Biochemist: This site mixes exposed hydrophobic side chains with acidic and basic ones, so a binder has to cover greasy surface without stranding a charge. The target is phosphoribosylpyrophosphate synthetase from Bacteroidota, possibly a single domain of it.

Its sequence is: MDSMNTIAEKIEELKNKGFTEDFFFEGGKLKTENDSFEKEDITEIKEYRFEGKSNPDDLSILYQITTSSGKKGTIADGFGPSANQELTEFILQAES

The starting 64-residue minibinder is: GPSFEEIVEFFVKFFNTYPLYRRKFFPSLNGPVTKEEVEEYVKEYWDYFLENFEYFKKLYEKLQ

Structure prediction before any mutation:
């Protein structure tokens, strides 16, 4: 089995480790279908950077996020001009 | 409007102050950006940096 580093493969790996939430970012908050999280609710963030296996020019970032409620999961973003500015600011503030 | 040098000088400071943003814009670098690297990137994405310069200045001030 290929131990590849595509974003899809890492998402699946992290789900197997309990990071099962598919976070999205809306209205200045990190969300799931049922929950909203402020930056103060974030206890740990890990960052993974990717180029796609079939498209090496496709650069992406995956955030692995743990919250104080025990919910944990992932959210993806783009690089540079393709990045979500509000999400990036949220991540920076949660890390500080 | 802001000059090319003004934008470059600001973003050299910005990216070397906030590693999260540095990694998002310069994913292959393992350390501080140089002025030359920022110049090249700003030239390539001039409209983006021009349009977002005030946003990043406000962000920098807010985080101080």
């Amino acid at each position: 089995m290929d131990s590849m580093n595509t974003i899809a493969e890492k998402i699946e790996e992290l789900k197997n480790k309990g990071f099962t939430e598919d976070f999205f970012f809306e209205g200045g908050k990190l969300k799931t279908e049922n929950d909203s999280f402020e930056k103060e609710d974030i206890t740990e963030i890990k960052e993974y950077r990717f180029e796609g296996k079939s498209n090496p020019d496709d650069l992406s970032i995956l955030y692995q996020i743990t919250t104080s409620s025990g919910k944990k999961g992932t959210i993806a973003d783009g690089f540079g001009p393709s990045a979500n500015q509000e999400l990036t600011e949220f991540i920076l503030q949660a890390e500080s | 409007g802001p000059s090319f040098e003004e934008i470059v000088e600001f973003f050299v400071k910005f990216f070397n102050t906030y590693p999260l943003y540095r990694r998002k814009f310069f994913p292959s670098l393992n350390g501080p950006v140089t002025k030359e690297e920022v110049e090249e990137y700003v030239k390539e994405y001039w409209d983006y940096f021009l349009e977002n310069f005030e946003y990043f200045k406000k962000l920098y001030e807010k985080l101080q």

How do they fit together?

Structural biologist: Every structure and outcome here is a prediction, with no measured affinity behind it. The binder's second and fourth helices and nearby loops face a target helix bearing Thr88, Glu89 and Leu92, strands bearing Glu47, Arg49 and Ile61, and a loop around target Pro81. Each round mutates the binder and compares it with the parent sequence, the best design so far.

Biochemist: Does Tyr48Trp with Phe56Tyr gain or lose affinity?

Structural biologist: It is predicted to lose affinity, so the parent stays. In the binder's fourth helix, Tyr48 rests against target Pro81, while Phe56 has no lasting contact. The variant cannot be placed reliably, and the larger ring at 48 and the added hydroxyl at 56 cannot be judged separately.

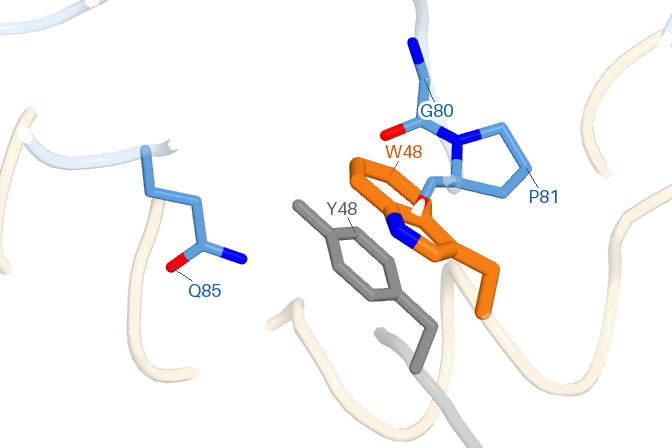
Tyr48Trp beside target Gly80, Pro81 and Gln85, with the old side chain gray, the new one orange and target residues blue. Throughout, dashed lines are the polar contacts of just the one model drawn; the text follows the consensus of the predictions, so the two can differ.

Biochemist: Where does Lys24Phe land relative to the parent sequence?

Structural biologist: Below it in predicted binding. Lys24, in the second helix, lies against target Ile61, Tyr63, Ala83 and Thr88. It also hydrogen-bonds to target Tyr63 and Thr88, forms a salt bridge with target Asp77, and bonds backbone to backbone with target Gly80. Phenylalanine gives no dependable binding mode; its rigid ring may fit this space poorly.

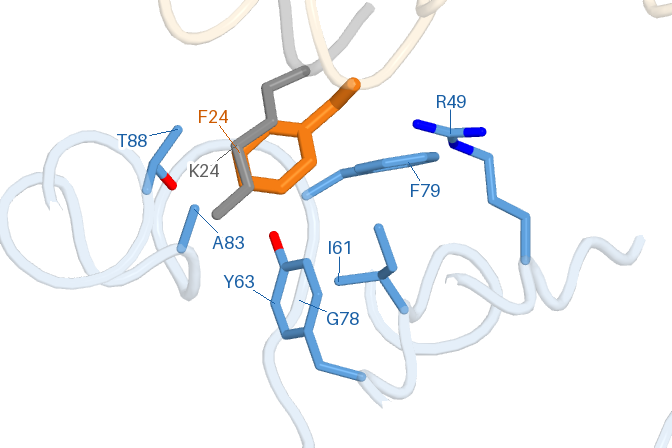
Lys24Phe among target Ile61, Tyr63, Phe79 and Thr88.

Biochemist: Could Tyr18Phe with Arg23Met boost binding?

Structural biologist: No, the pair is expected to reduce it. Binder Tyr18, in a loop, touches target Leu92. Arg23, in the second helix, pairs with target Glu47, though it also sits near the positive target Arg49. The variant's placement is uncertain. Losing the salt bridge is a plausible cost, but the missing tyrosine hydroxyl could matter too.

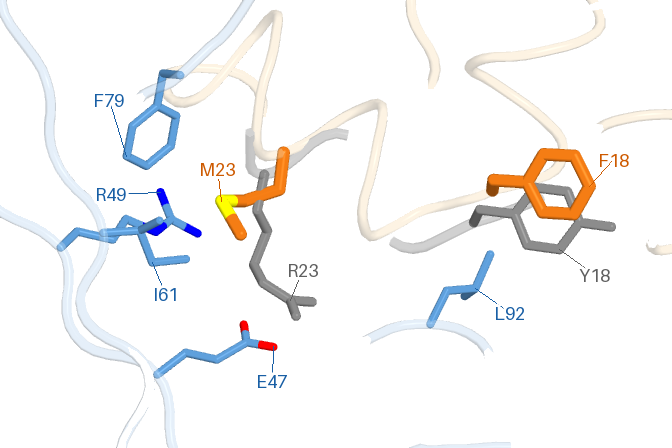
Arg23Met and Tyr18Phe with target Glu47, Arg49 and Leu92.

Biochemist: Would Leu20Gln hurt how the binder sticks?

Structural biologist: Yes, it's predicted to hurt. Leu20, in the second helix, nestles against Thr88, Ile91 and Leu92 of the target helix. With glutamine, no clear complex emerges. An amide is costly to strip of water, and probably suits this largely nonpolar patch badly.

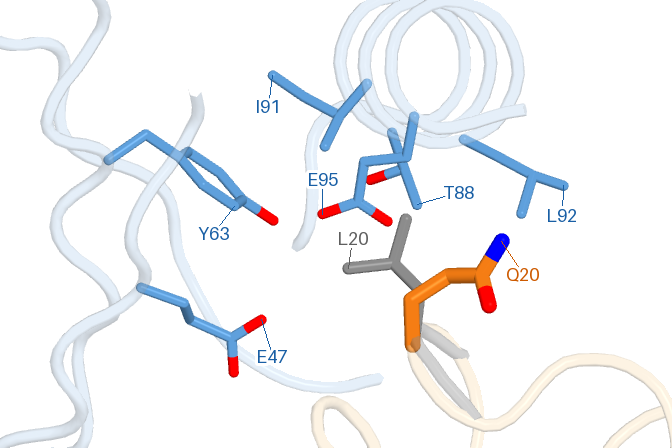
Leu20Gln, overlaid on the parent's pose, near target Thr88, Ile91 and Leu92.

Biochemist: Give me a call on Ser28Phe with Phe56Tyr: keep, cut or indifferent?

Structural biologist: Keep; predicted binding improves, and both enter the parent sequence. Ser28, in a binder loop, has no stable partner, whereas Phe28 reaches target Arg49, Glu51 and Leu59. An aromatic ring can cover the carbon stems of charged side chains as well as a leucine. Binder Tyr56 only grazes target Gln85. The contacts suggest Phe28 contributes more, but neither mutation is tested alone.

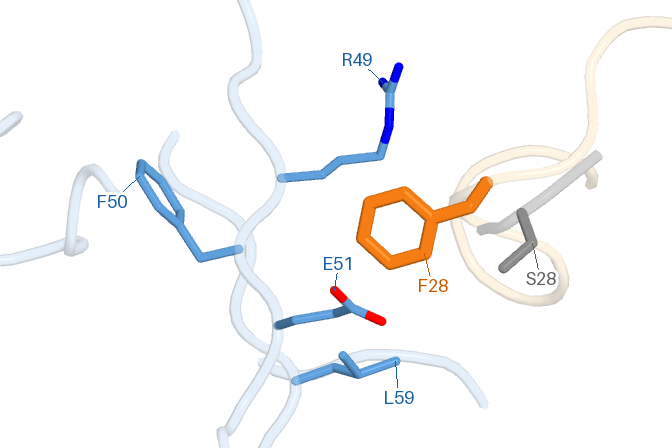
Ser28Phe with target Arg49, Phe50, Glu51 and Leu59.

Biochemist: How does Tyr55Asn with Lys62His compare with this parent?

Structural biologist: Its computed affinity falls far short. Both positions are in the fourth helix. Tyr55 leans on target Gln85 and hydrogen-bonds to target Glu89, with which Lys62 forms a salt bridge. The variant has no trustworthy placement. Asparagine is shorter and histidine mostly neutral, so together they may leave that glutamate without its partners.

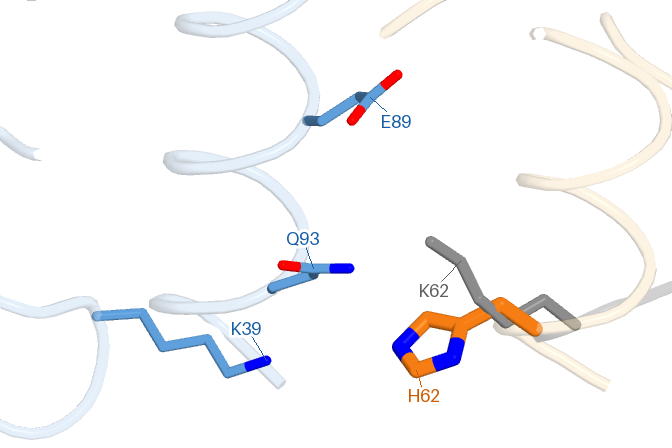
Lys62His near target Lys39, Glu89 and Gln93.

Biochemist: Is affinity gained or lost with Phe4Leu and Tyr48Trp?

Structural biologist: Gained, by prediction, and both are carried forward. Position 4, in the first helix, makes no sustained target contact with either side chain. Trp48 sits on target Pro81 as tyrosine does, perhaps offering the proline a broader face. Yet Tyr48Trp is also in the losing pair of the first round, so the surrounding sequence or Leu4 may matter. The contacts don't settle it.

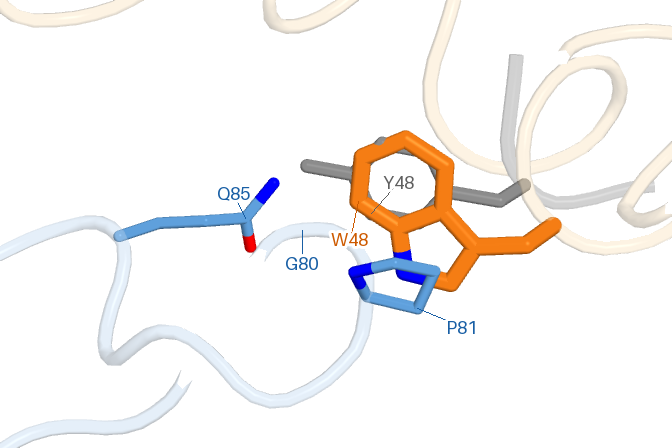
Tyr48Trp with target Gly80, Pro81 and Gln85.

Biochemist: Where does Tyr21Asn with Arg23Lys land?

Structural biologist: Far below the parent in modelled binding, with no reliable arrangement on the target. Tyr21, in the second helix, covers target Thr88 and Leu92, which a small polar asparagine would struggle to do. Lysine keeps the charge of Arg23 but lacks its reach and flat guanidinium group for engaging target Glu47. Either change could be responsible.

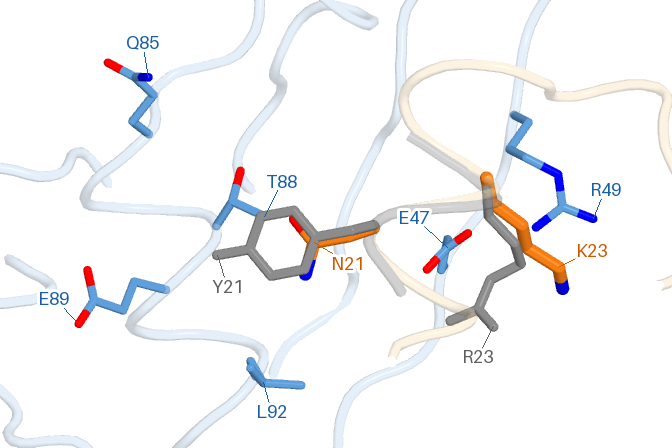
Tyr21Asn and Arg23Lys, overlaid on the parent's pose, with target Glu47, Arg49, Thr88 and Leu92.

Biochemist: Could Pro19Ser strengthen binding?

Structural biologist: Yes, it is predicted to, and it joins the parent sequence. Neither proline nor serine holds a target contact here, at the start of the second helix, so the interface offers no explanation. Serine might let the helix begin in a more favorable geometry, but that is conjecture.

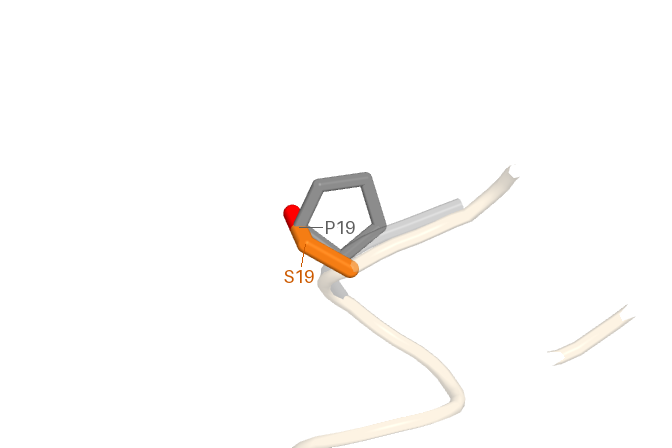
Pro19Ser, with no target residue close enough to be drawn.

Biochemist: Would Tyr45Ile weaken the binder's hold?

Structural biologist: Yes, a weaker hold is expected. This loop position meets target Pro81 with either side chain, but in the variant binder Tyr41 loses that proline and binder Phe28 loses target Phe50. Replacing a flat ring with a branched chain may disturb the packing beyond its own position.

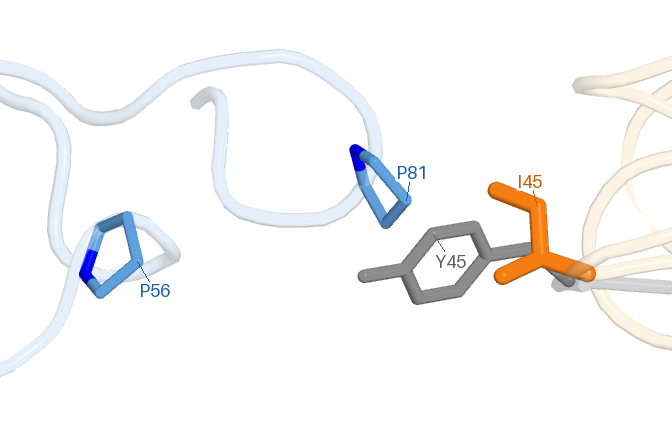
Tyr45Ile near target Pro56 and Pro81.

Biochemist: Keep, cut or indifferent on Tyr21Asp?

Structural biologist: Cut; predicted binding worsens sharply. Tyr21 lies against target Thr88 in this parent, and the aspartate variant finds no convincing fit. It removes the ring and brings negative charge toward target Glu89. Both replacements tried here are small and polar, which suggests the ring's coverage matters.

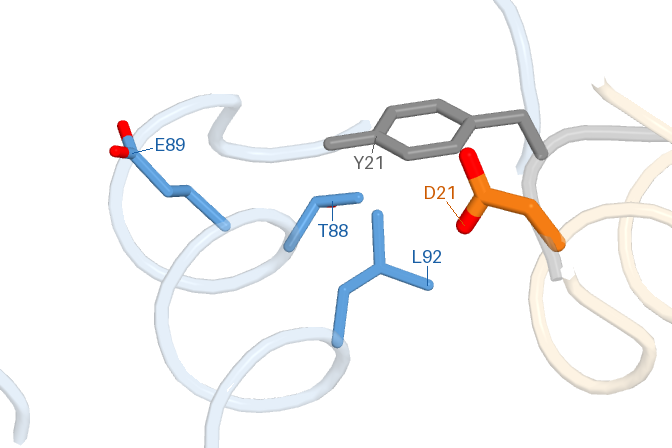
Tyr21Asp beside target Thr88, Glu89 and Leu92.

Biochemist: How does Pro27Tyr compare with the parent sequence?

Structural biologist: It falls short in predicted affinity. Pro27, in the loop after the second helix, touches target Phe79 and makes a backbone hydrogen bond to target Arg49. Tyrosine retains these and spreads over target Arg49, Glu51 and Leu59, while binder Arg23 trades its charge repulsion with that arginine for a backbone hydrogen bond. However, binder Phe28 leaves target Phe50, and binder Tyr56 loses the hydrogen bond it makes to target Gln85 in this parent. Those losses, or a looser loop, may outweigh the added surface.

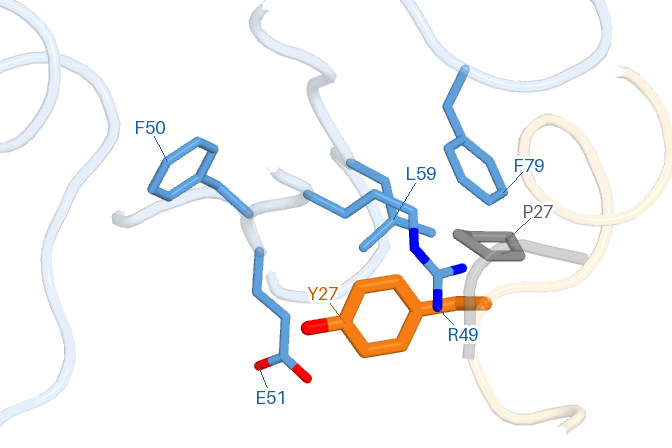
Pro27Tyr with target Arg49, Phe50, Glu51, Leu59 and Phe79.

Biochemist: Does Leu20Tyr gain or lose affinity?

Structural biologist: It loses a great deal, by prediction. Leucine's fit against target Thr88, Ile91 and Leu92 gives way to an ill-defined complex. Since glutamine also loses here, the patch seems to prefer a moderately sized, fully nonpolar side chain.

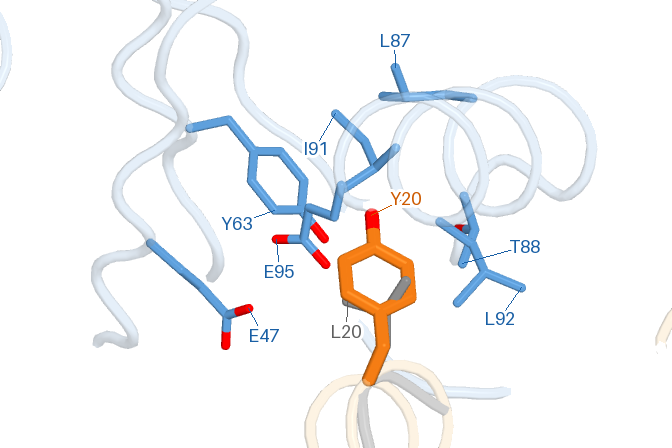
Leu20Tyr, overlaid on the parent's pose, among target Tyr63, Thr88, Ile91 and Leu92.

Biochemist: Where does Asn52Thr stand against the parent?

Structural biologist: Far below it in computed binding. Asn52, in the fourth helix, hydrogen-bonds to target Gln85, and the threonine variant cannot be positioned with confidence. Its hydroxyl may not reach as the amide does, and branching next to the backbone could alter the local packing.

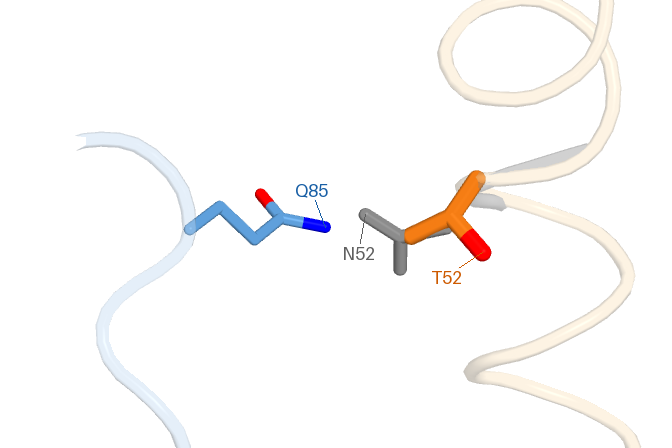
Asn52Thr, overlaid on the parent's pose, beside target Gln85.

Biochemist: Could Tyr45Phe boost binding?

Structural biologist: No, it is expected to reduce it. The ring still meets target Pro81, so the contacts don't account for the loss. Isoleucine and phenylalanine both lack the hydroxyl, which hints that it has a role, perhaps within the binder or toward water.

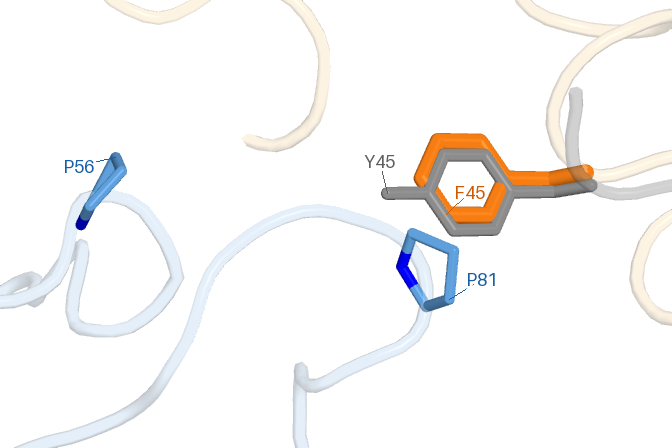
Tyr45Phe near target Pro56 and Pro81.

Biochemist: Would Arg23Glu hurt?

Structural biologist: Yes, it's predicted to hurt badly. Glutamate turns the repulsion from target Arg49 into a salt bridge, but gives up target Glu47, which binder Lys24 takes instead. Although other new contacts form, binder Leu20 loses target Thr88 and Ile91, and binder Tyr21 also leaves that threonine. The new charge pairing appears to pull the second helix off its hydrophobic seat.

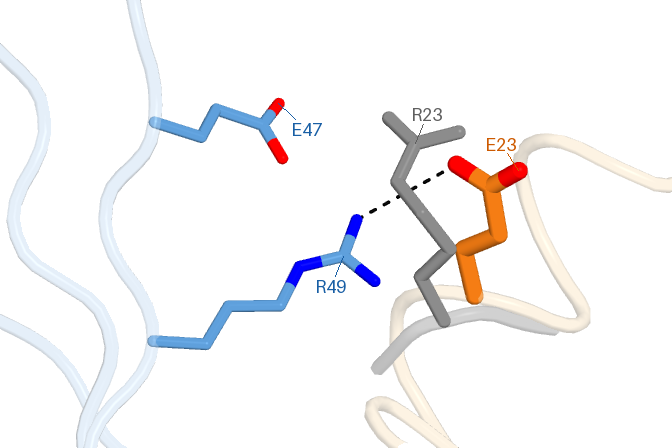
Arg23Glu with target Glu47 and Arg49.

Biochemist: What is the call on Lys24His?

Structural biologist: Cut; modelled binding is much worse, and no settled complex emerges. Histidine probably cannot reproduce lysine's links to target Asp77, Tyr63 and Thr88. Like phenylalanine, it also puts a rigid ring where the parent has a flexible chain.

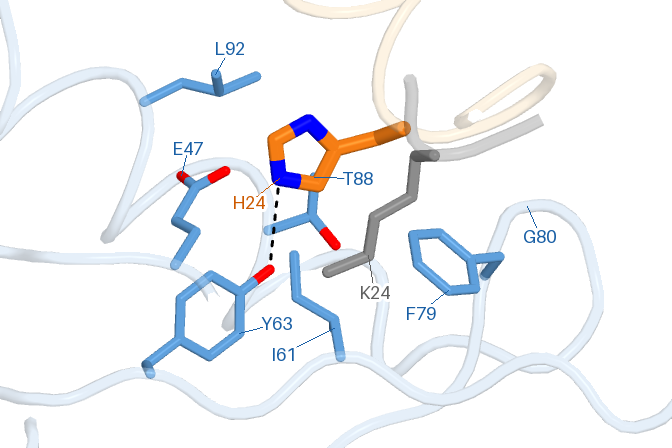
Lys24His among target Ile61, Tyr63, Gly80 and Thr88.

Biochemist: How does Lys24Val compare with the parent sequence?

Structural biologist: It outperforms the parent in predicted affinity and is carried forward. Valine gives up lysine's salt bridge and side-chain hydrogen bonds, but keeps target Ile61 and the backbone bond to target Gly80, and adds contact with target Phe79. Binder Arg23 also settles against target Glu47. So positive charge is dispensable at 24. A compact hydrophobe may avoid the cost of burying it, while the two rings probably lose through size or shape.

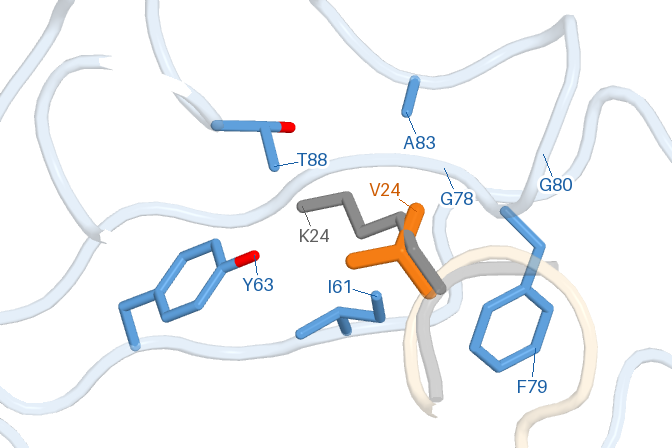
Lys24Val with target Ile61, Tyr63, Phe79 and Gly80.

Biochemist: Does Pro27Ala gain or lose affinity?

Structural biologist: It is predicted to lose heavily. Alanine keeps none of proline's hold on target Arg49 and Phe79, and the binder shifts. Its Leu20 moves from target Thr88 and Ile91 to target Glu47 and Tyr63, and its Tyr21 reaches target Phe79. As tyrosine also loses here, proline's constrained backbone may be what keeps this loop in register.

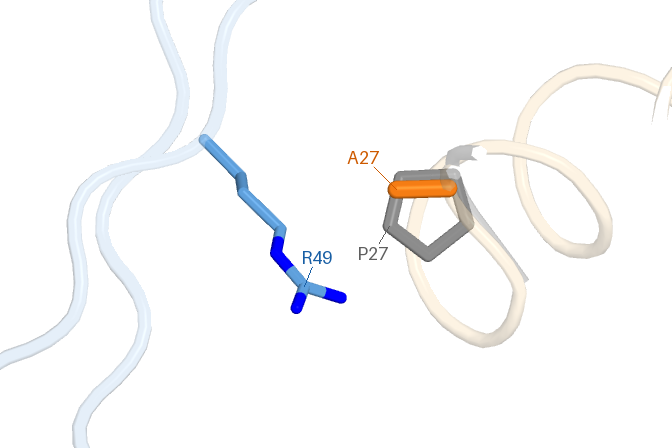
Pro27Ala near target Arg49, with the parent binder overlaid on the new pose.

Biochemist: Which design comes out best overall?

Structural biologist: The one carrying Phe4Leu, Pro19Ser, Lys24Val, Ser28Phe, Tyr48Trp and Phe56Tyr. It is predicted to bind far better than the start, and its interface is modelled with confidence.

Its sequence is: GPSLEEIVEFFVKFFNTYSLYRRVFFPFLNGPVTKEEVEEYVKEYWDWFLENFEYYKKLYEKLQ

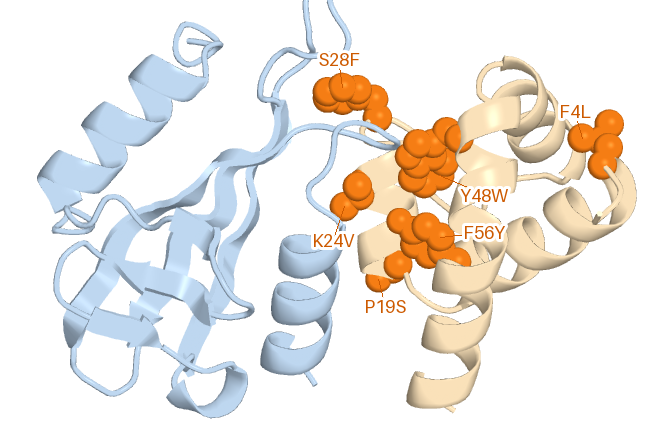
The whole final complex, with the target pale blue, the binder pale orange and side chains that differ from the start as orange spheres.

Biochemist: What does this target want from a binder?

Structural biologist: The predictions favor a closely fitted, mostly nonpolar second helix: Leu20 and Tyr21 over target Thr88 and Leu92, and compact Val24 against target Ile61 and Phe79, with Arg23 alongside to pair with target Glu47. In the following loop they favor rigid Pro27 and aromatic Phe28 around target Arg49.

Binder Phe25, Tyr45 and Trp48 gather their rings around target Pro81. The fourth helix supplies polar partners, Asn52 and Tyr56 for target Gln85, and Tyr55 and Lys62 for target Glu89. Support for binder positions 28, 48, 55, 56 and 62 comes only from paired mutations, and Phe25 is never varied.

The predictions disfavor polar or oversized side chains at binder position 20, small polar ones at 21, charge reversal at 23, rings at 24, and the replacements tried for Pro27, Tyr45 and Asn52. They also suggest caution with any new contact that displaces packing elsewhere.